Designing a minibinder for an Ignavibacteria DUF4468 protein

The target is a DUF4468 domain-containing protein from Ignavibacteria.

Target sequence: MKTFFSLFFFATLAFAQSENWIPVYSDEDKSAYINVTGLNAYQEGDIFVWIQEEYSNALQMEEIDEKIYKVKSYYMISKELKRYSLLDVIYYDEDSNVVKSYSYEHKYDKPEFKYSSPILKNTDMEKILAKCLEVIGNTKP

Starting binder: MSEEEIEKEVEKLFSFLINPIRNLTKEQLEQLYEEIKDLPEERIVNMAENMGGLQAGIQLFIASIKDEKDKEKIMKRGAKKFLKEIERRIKE

Every structure here, and every verdict on whether binding rises, falls or holds, is computed rather than measured.

Q: What does L60Q do in the binder's fourth helix?

A: Predicted affinity increases, and this mutant becomes the incumbent. Leucine lies against target E63, I64, Y91, K100 and Y102, while glutamine only grazes E63 and Y102. A polar residue may suit these partly charged surroundings, though the benefit could arise elsewhere: binder Q31 gains hydrogen bonds to the target backbone at I119 and K121.

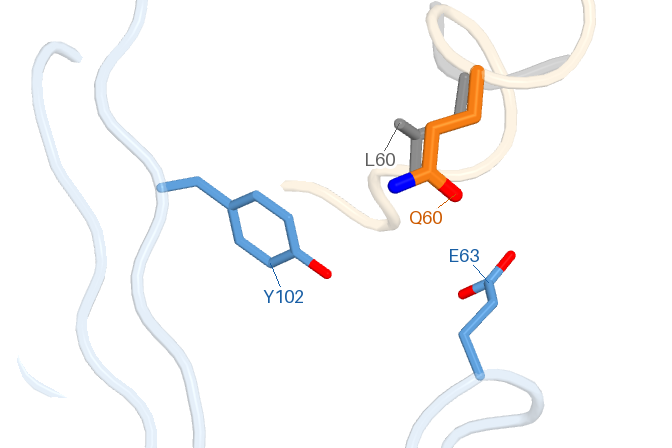
L60Q near target E63 and Y102, with the old binder overlaid on the new pose (old side chain gray, new orange, target residues blue). These views use one predicted model apiece and draw its polar contacts as dashes; a bond that most other predictions lack is treated as absent in the text.

Q: How does R43K fare in helix 3?

A: It lowers predicted affinity. Lysine keeps arginine's contact with target F113 and adds E112, but binder L54 and A56 lose their contacts with target Y91 and Y102. Keeping the positive charge is apparently not enough.

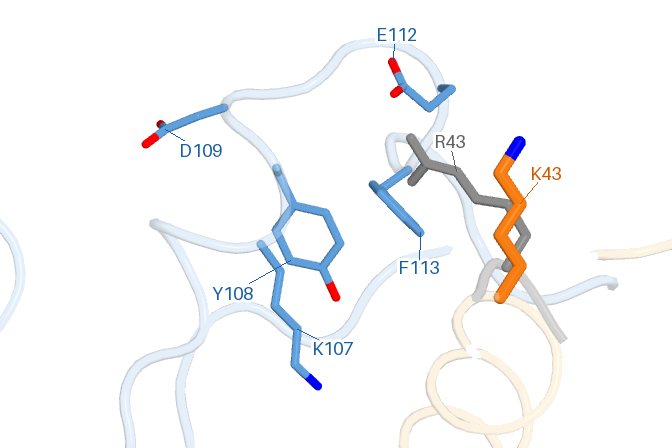
R43K with target K107, Y108, D109, E112 and F113.

Q: What about M47L, further along that helix?

A: Predicted affinity decreases. Leucine retains the contact and backbone hydrogen bond with target S117, but gives up methionine's contact with S116. The longer, unbranched side chain probably fits this strand better.

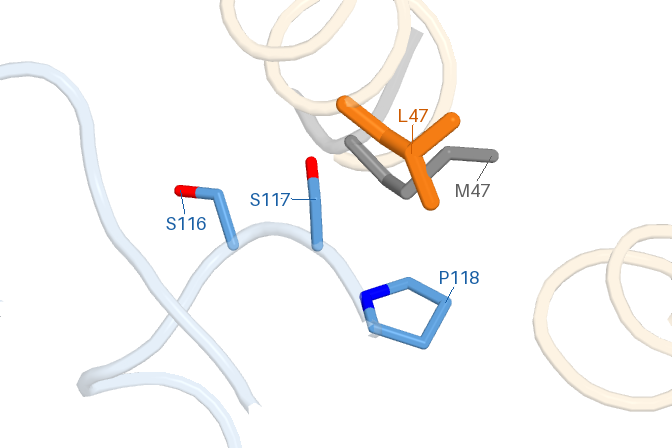
M47L beside target S116, S117 and P118.

Q: What happens when M47L is paired with its neighbor N46S?

A: Predicted affinity falls sharply. Binder L47 again misses target S116, which position 46 only brushes as either asparagine or serine. The drop exceeds that of M47L alone, suggesting an added cost from N46S that its own contacts do not explain.

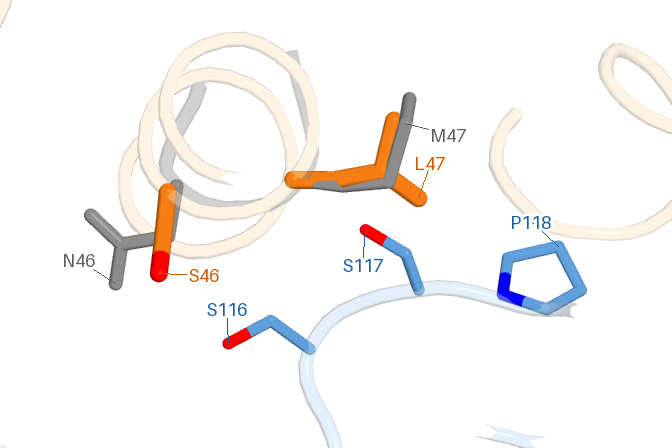
N46S and M47L with target S116, S117 and P118.

Q: What is the effect of Q31M in helix 2?

A: There is a large decrease in predicted affinity. Glutamine hydrogen-bonds to the backbone of target I119 and K121 while resting against L120. Methionine's side chain cannot replace those bonds, a likely cause, although the mutant cannot be placed reliably on the target.

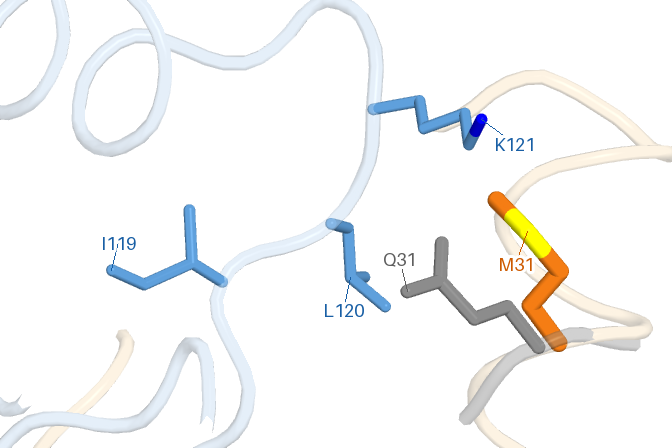
Q31M with target I119, L120 and K121.

Q: And L54G, in the loop after helix 3?

A: Predicted affinity is essentially unchanged, so the incumbent stays. Leucine's packing against target Y91 gives way to a hydrogen bond from the glycine backbone, while binder G53 loses its own bond to that tyrosine. The leucine side chain seems dispensable.

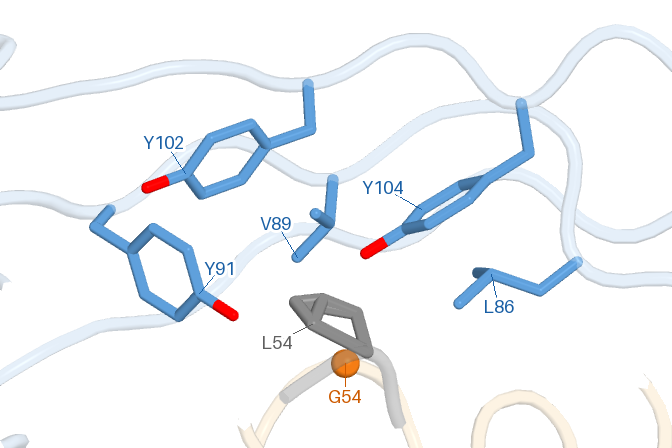
L54G among target L86, V89, Y91, Y102 and Y104.

Q: What comes of combining E35F in helix 2 with the loop substitution Q55S?

A: Predicted affinity increases, and both join L60Q in the incumbent. Glutamate forms a salt bridge with target R83 and touches P118, whereas phenylalanine spreads across R83, S116, S117 and P118. Binder position 55 merely loses a faint contact with target M61. The ring's broad coverage is a plausible explanation, but neither substitution is tested alone.

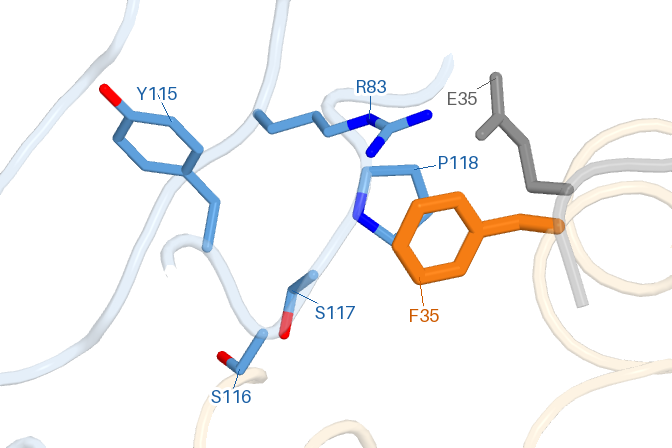
E35F with target R83 and Y115 through P118.

Q: How does F35V compare at the same helix 2 position?

A: Predicted affinity goes down. Valine reaches only target P118, leaving phenylalanine's contacts with R83, S116 and S117 behind. This single substitution suggests that size and shape matter here beyond simple hydrophobicity.

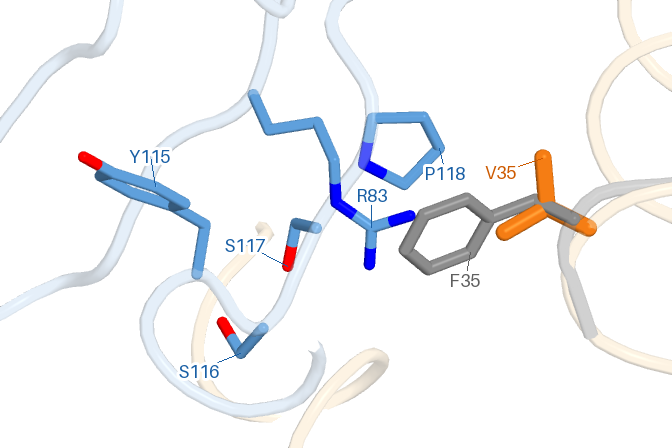
F35V with target R83 and Y115 through P118.

Q: What about F35I together with Q60Y in helix 4?

A: The pair decreases predicted affinity. Like valine, isoleucine keeps only the contact with target P118. Tyrosine replaces glutamine's glancing contacts with packing against target Y102 and a hydrogen bond to the S103 backbone. Those gains may be outweighed by the missing ring at 35 and by binder L24 and Q31 letting go of target L120.

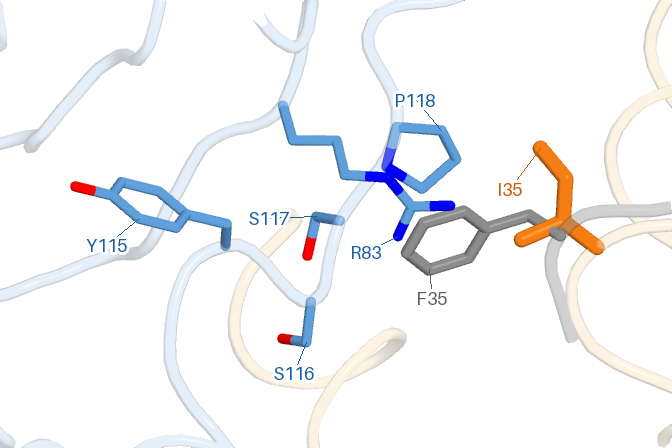
F35I with target R83 and Y115 through P118.

Q: How do Q28R in helix 2 and Q60H in helix 4 fare together?

A: Predicted affinity drops steeply. The mutant's position on the target is uncertain, so its contacts are unknown. In the incumbent, Q28 hydrogen-bonds to the backbone of target K121 and N122, while Q60 only skims target K100 and Y102. Disturbing those bonds is a reasonable suspicion, but either substitution could be responsible.

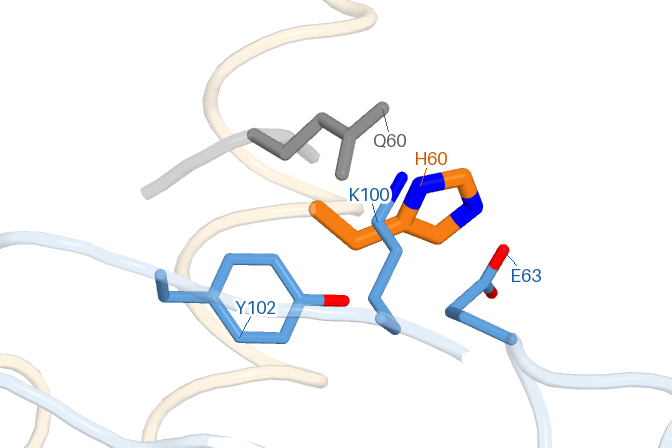
Q60H near target E63, K100 and Y102, with the mutant overlaid on the earlier design's pose.

Q: What follows from F35Y plus Q59P in helix 4?

A: Predicted affinity decreases. Tyrosine preserves phenylalanine's contacts and adds a hydrogen bond to the backbone of target Y115. Proline, however, retains little of glutamine's contact with target Y104, and binder E49 loses its hydrogen bond to that residue. Proline can also strain a helix, so it may be the cause, though the pair cannot be separated.

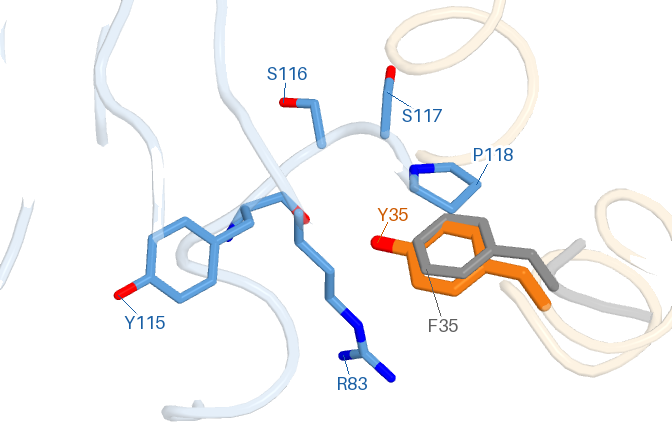
F35Y with target R83 and Y115 through P118.

Q: What does L24S do in the loop before helix 2?

A: It greatly reduces predicted affinity. Leucine sits against target L120, but serine finds no lasting contact, and binder L32 loses touch with L120 as well. A small polar residue probably breaks up this hydrophobic cluster.

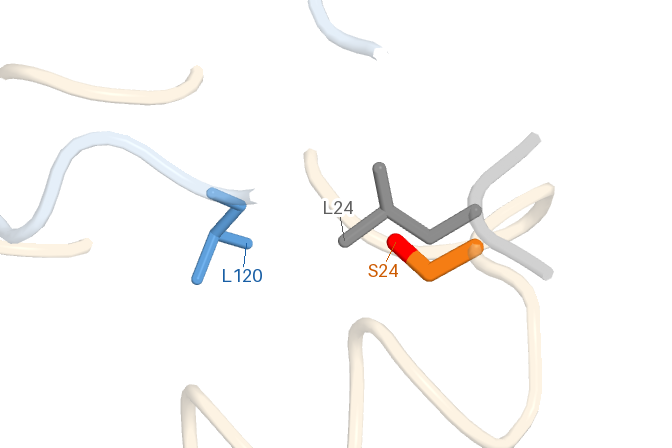
L24S with target L120.

Q: And N50S in helix 3?

A: Predicted affinity holds about level, and the incumbent keeps N50. Serine loses asparagine's packing against target S116, yet still touches L86 and hydrogen-bonds to both S116 and the L86 backbone. Either polar side chain appears able to do the job.

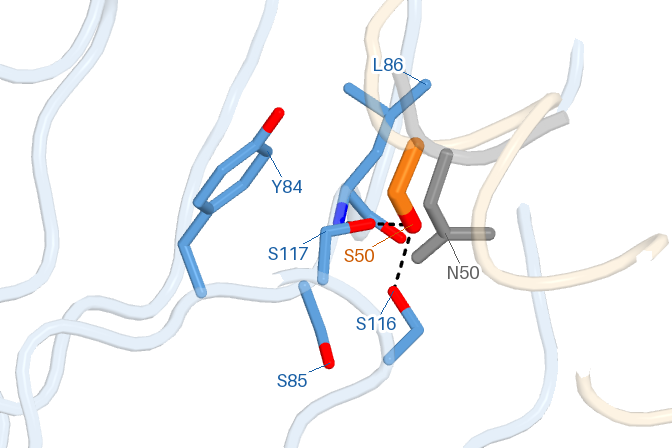
N50S among target Y84, S85, L86, S116 and S117.

Q: How does the neighboring substitution E49M turn out?

A: The mutant has lower predicted affinity. Glutamate lies against target Y104 and hydrogen-bonds to it, while methionine makes only passing contact with Y104 and L86. The tyrosine seems to prefer a good hydrogen-bond acceptor here.

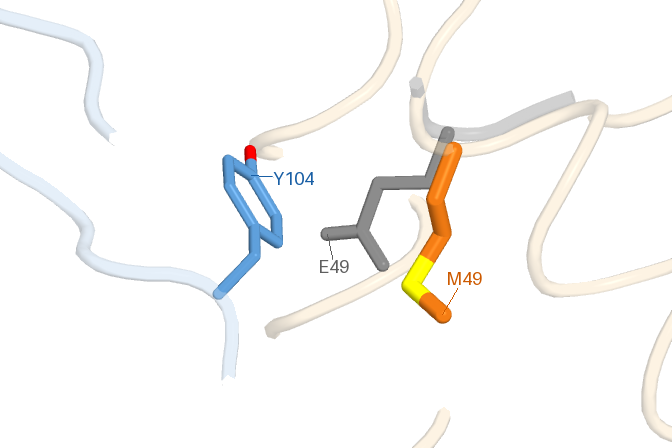
E49M beside target Y104.

Q: What happens with F35M in helix 2 and M51Y in helix 3?

A: Predicted affinity decreases by a wide margin, and no dependable bound arrangement emerges. The pair removes the ring covering target R83 and S116 through P118, and adds bulk where binder M51 lightly meets target Y84, S117 and L120. Lost packing, crowding or both could be at work.

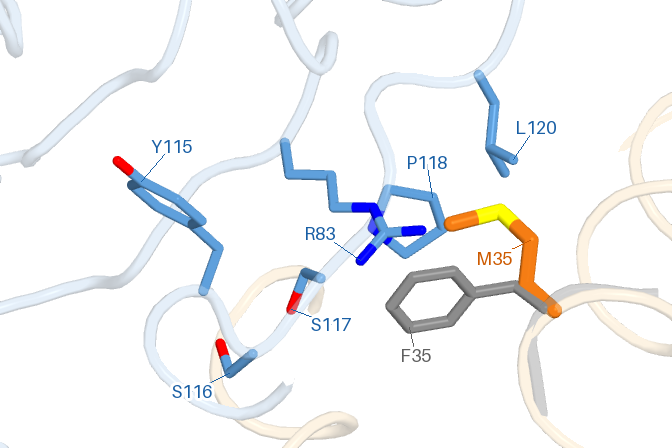
F35M near target R83, Y115 through P118 and L120, with the mutant overlaid on the earlier design's pose.

Q: What about R43M in helix 3 with P40D in the preceding loop?

A: Together they lower predicted affinity. Methionine still touches target F113 but loses arginine's salt bridge with D109. Aspartate gives up proline's contact with target F113. Both substitutions make the binder more negative near an acidic target loop, which may contribute.

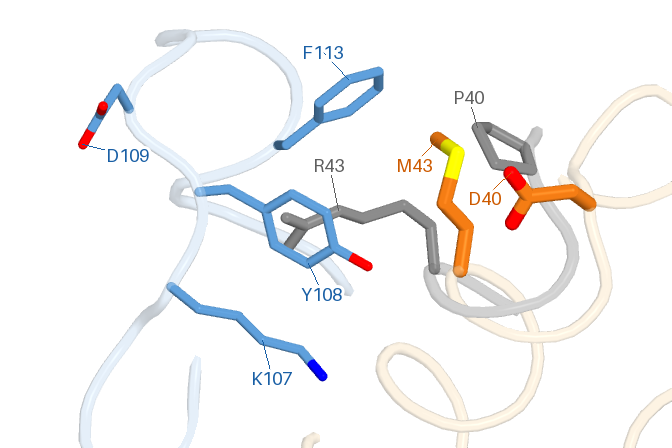
P40D and R43M with target K107, Y108, D109 and F113.

Q: How do Q31L in helix 2 and Q59Y in helix 4 fare?

A: Predicted affinity falls a long way, and the modelled complex is too uncertain to read. Leucine cannot form glutamine's hydrogen bonds to the backbone of target I119 and K121, echoing Q31M. Replacing binder Q59, which leans on target Y104, may also matter.

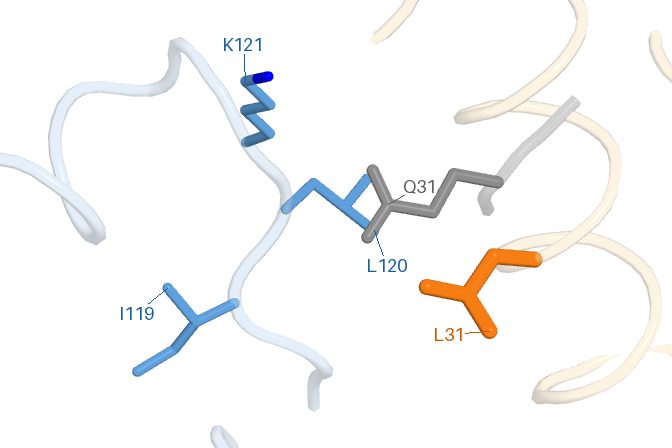
Q31L with target I119, L120 and K121.

The best design overall carries E35F, Q55S and L60Q. Its predicted affinity is far higher than the starting binder's, and its interface is modelled with confidence.

Final binder: MSEEEIEKEVEKLFSFLINPIRNLTKEQLEQLYEFIKDLPEERIVNMAENMGGLSAGIQQFIASIKDEKDKEKIMKRGAKKFLKEIERRIKE

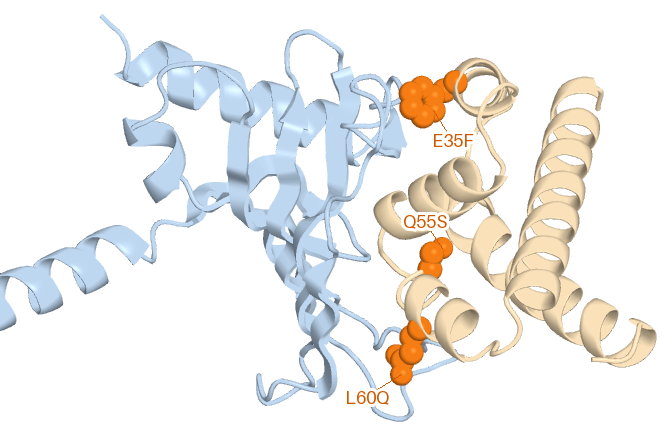
The final complex, with the target pale blue, the binder pale orange and side chains that differ from the start as orange spheres.

The predictions favor a binder that grips the target from S116 to N122. On the binder, that means glutamines at 28 and 31 to hydrogen-bond to the target backbone, leucines at 24 and 32 around target L120, a broad aromatic ring at 35, and a flexible methionine at 47. They also favor binder R43 beside target D109 and F113, and a hydrogen-bond acceptor at 49 for target Y104. Binder position 60 does better with glutamine than leucine, while 50 tolerates serine and 54 glycine.

The changes to avoid, by the same predictions, are a hydrophobic residue at 31 or 49, a small polar one at 24, lysine at 43, and branched aliphatic side chains that cover less of the target at 35 or 47.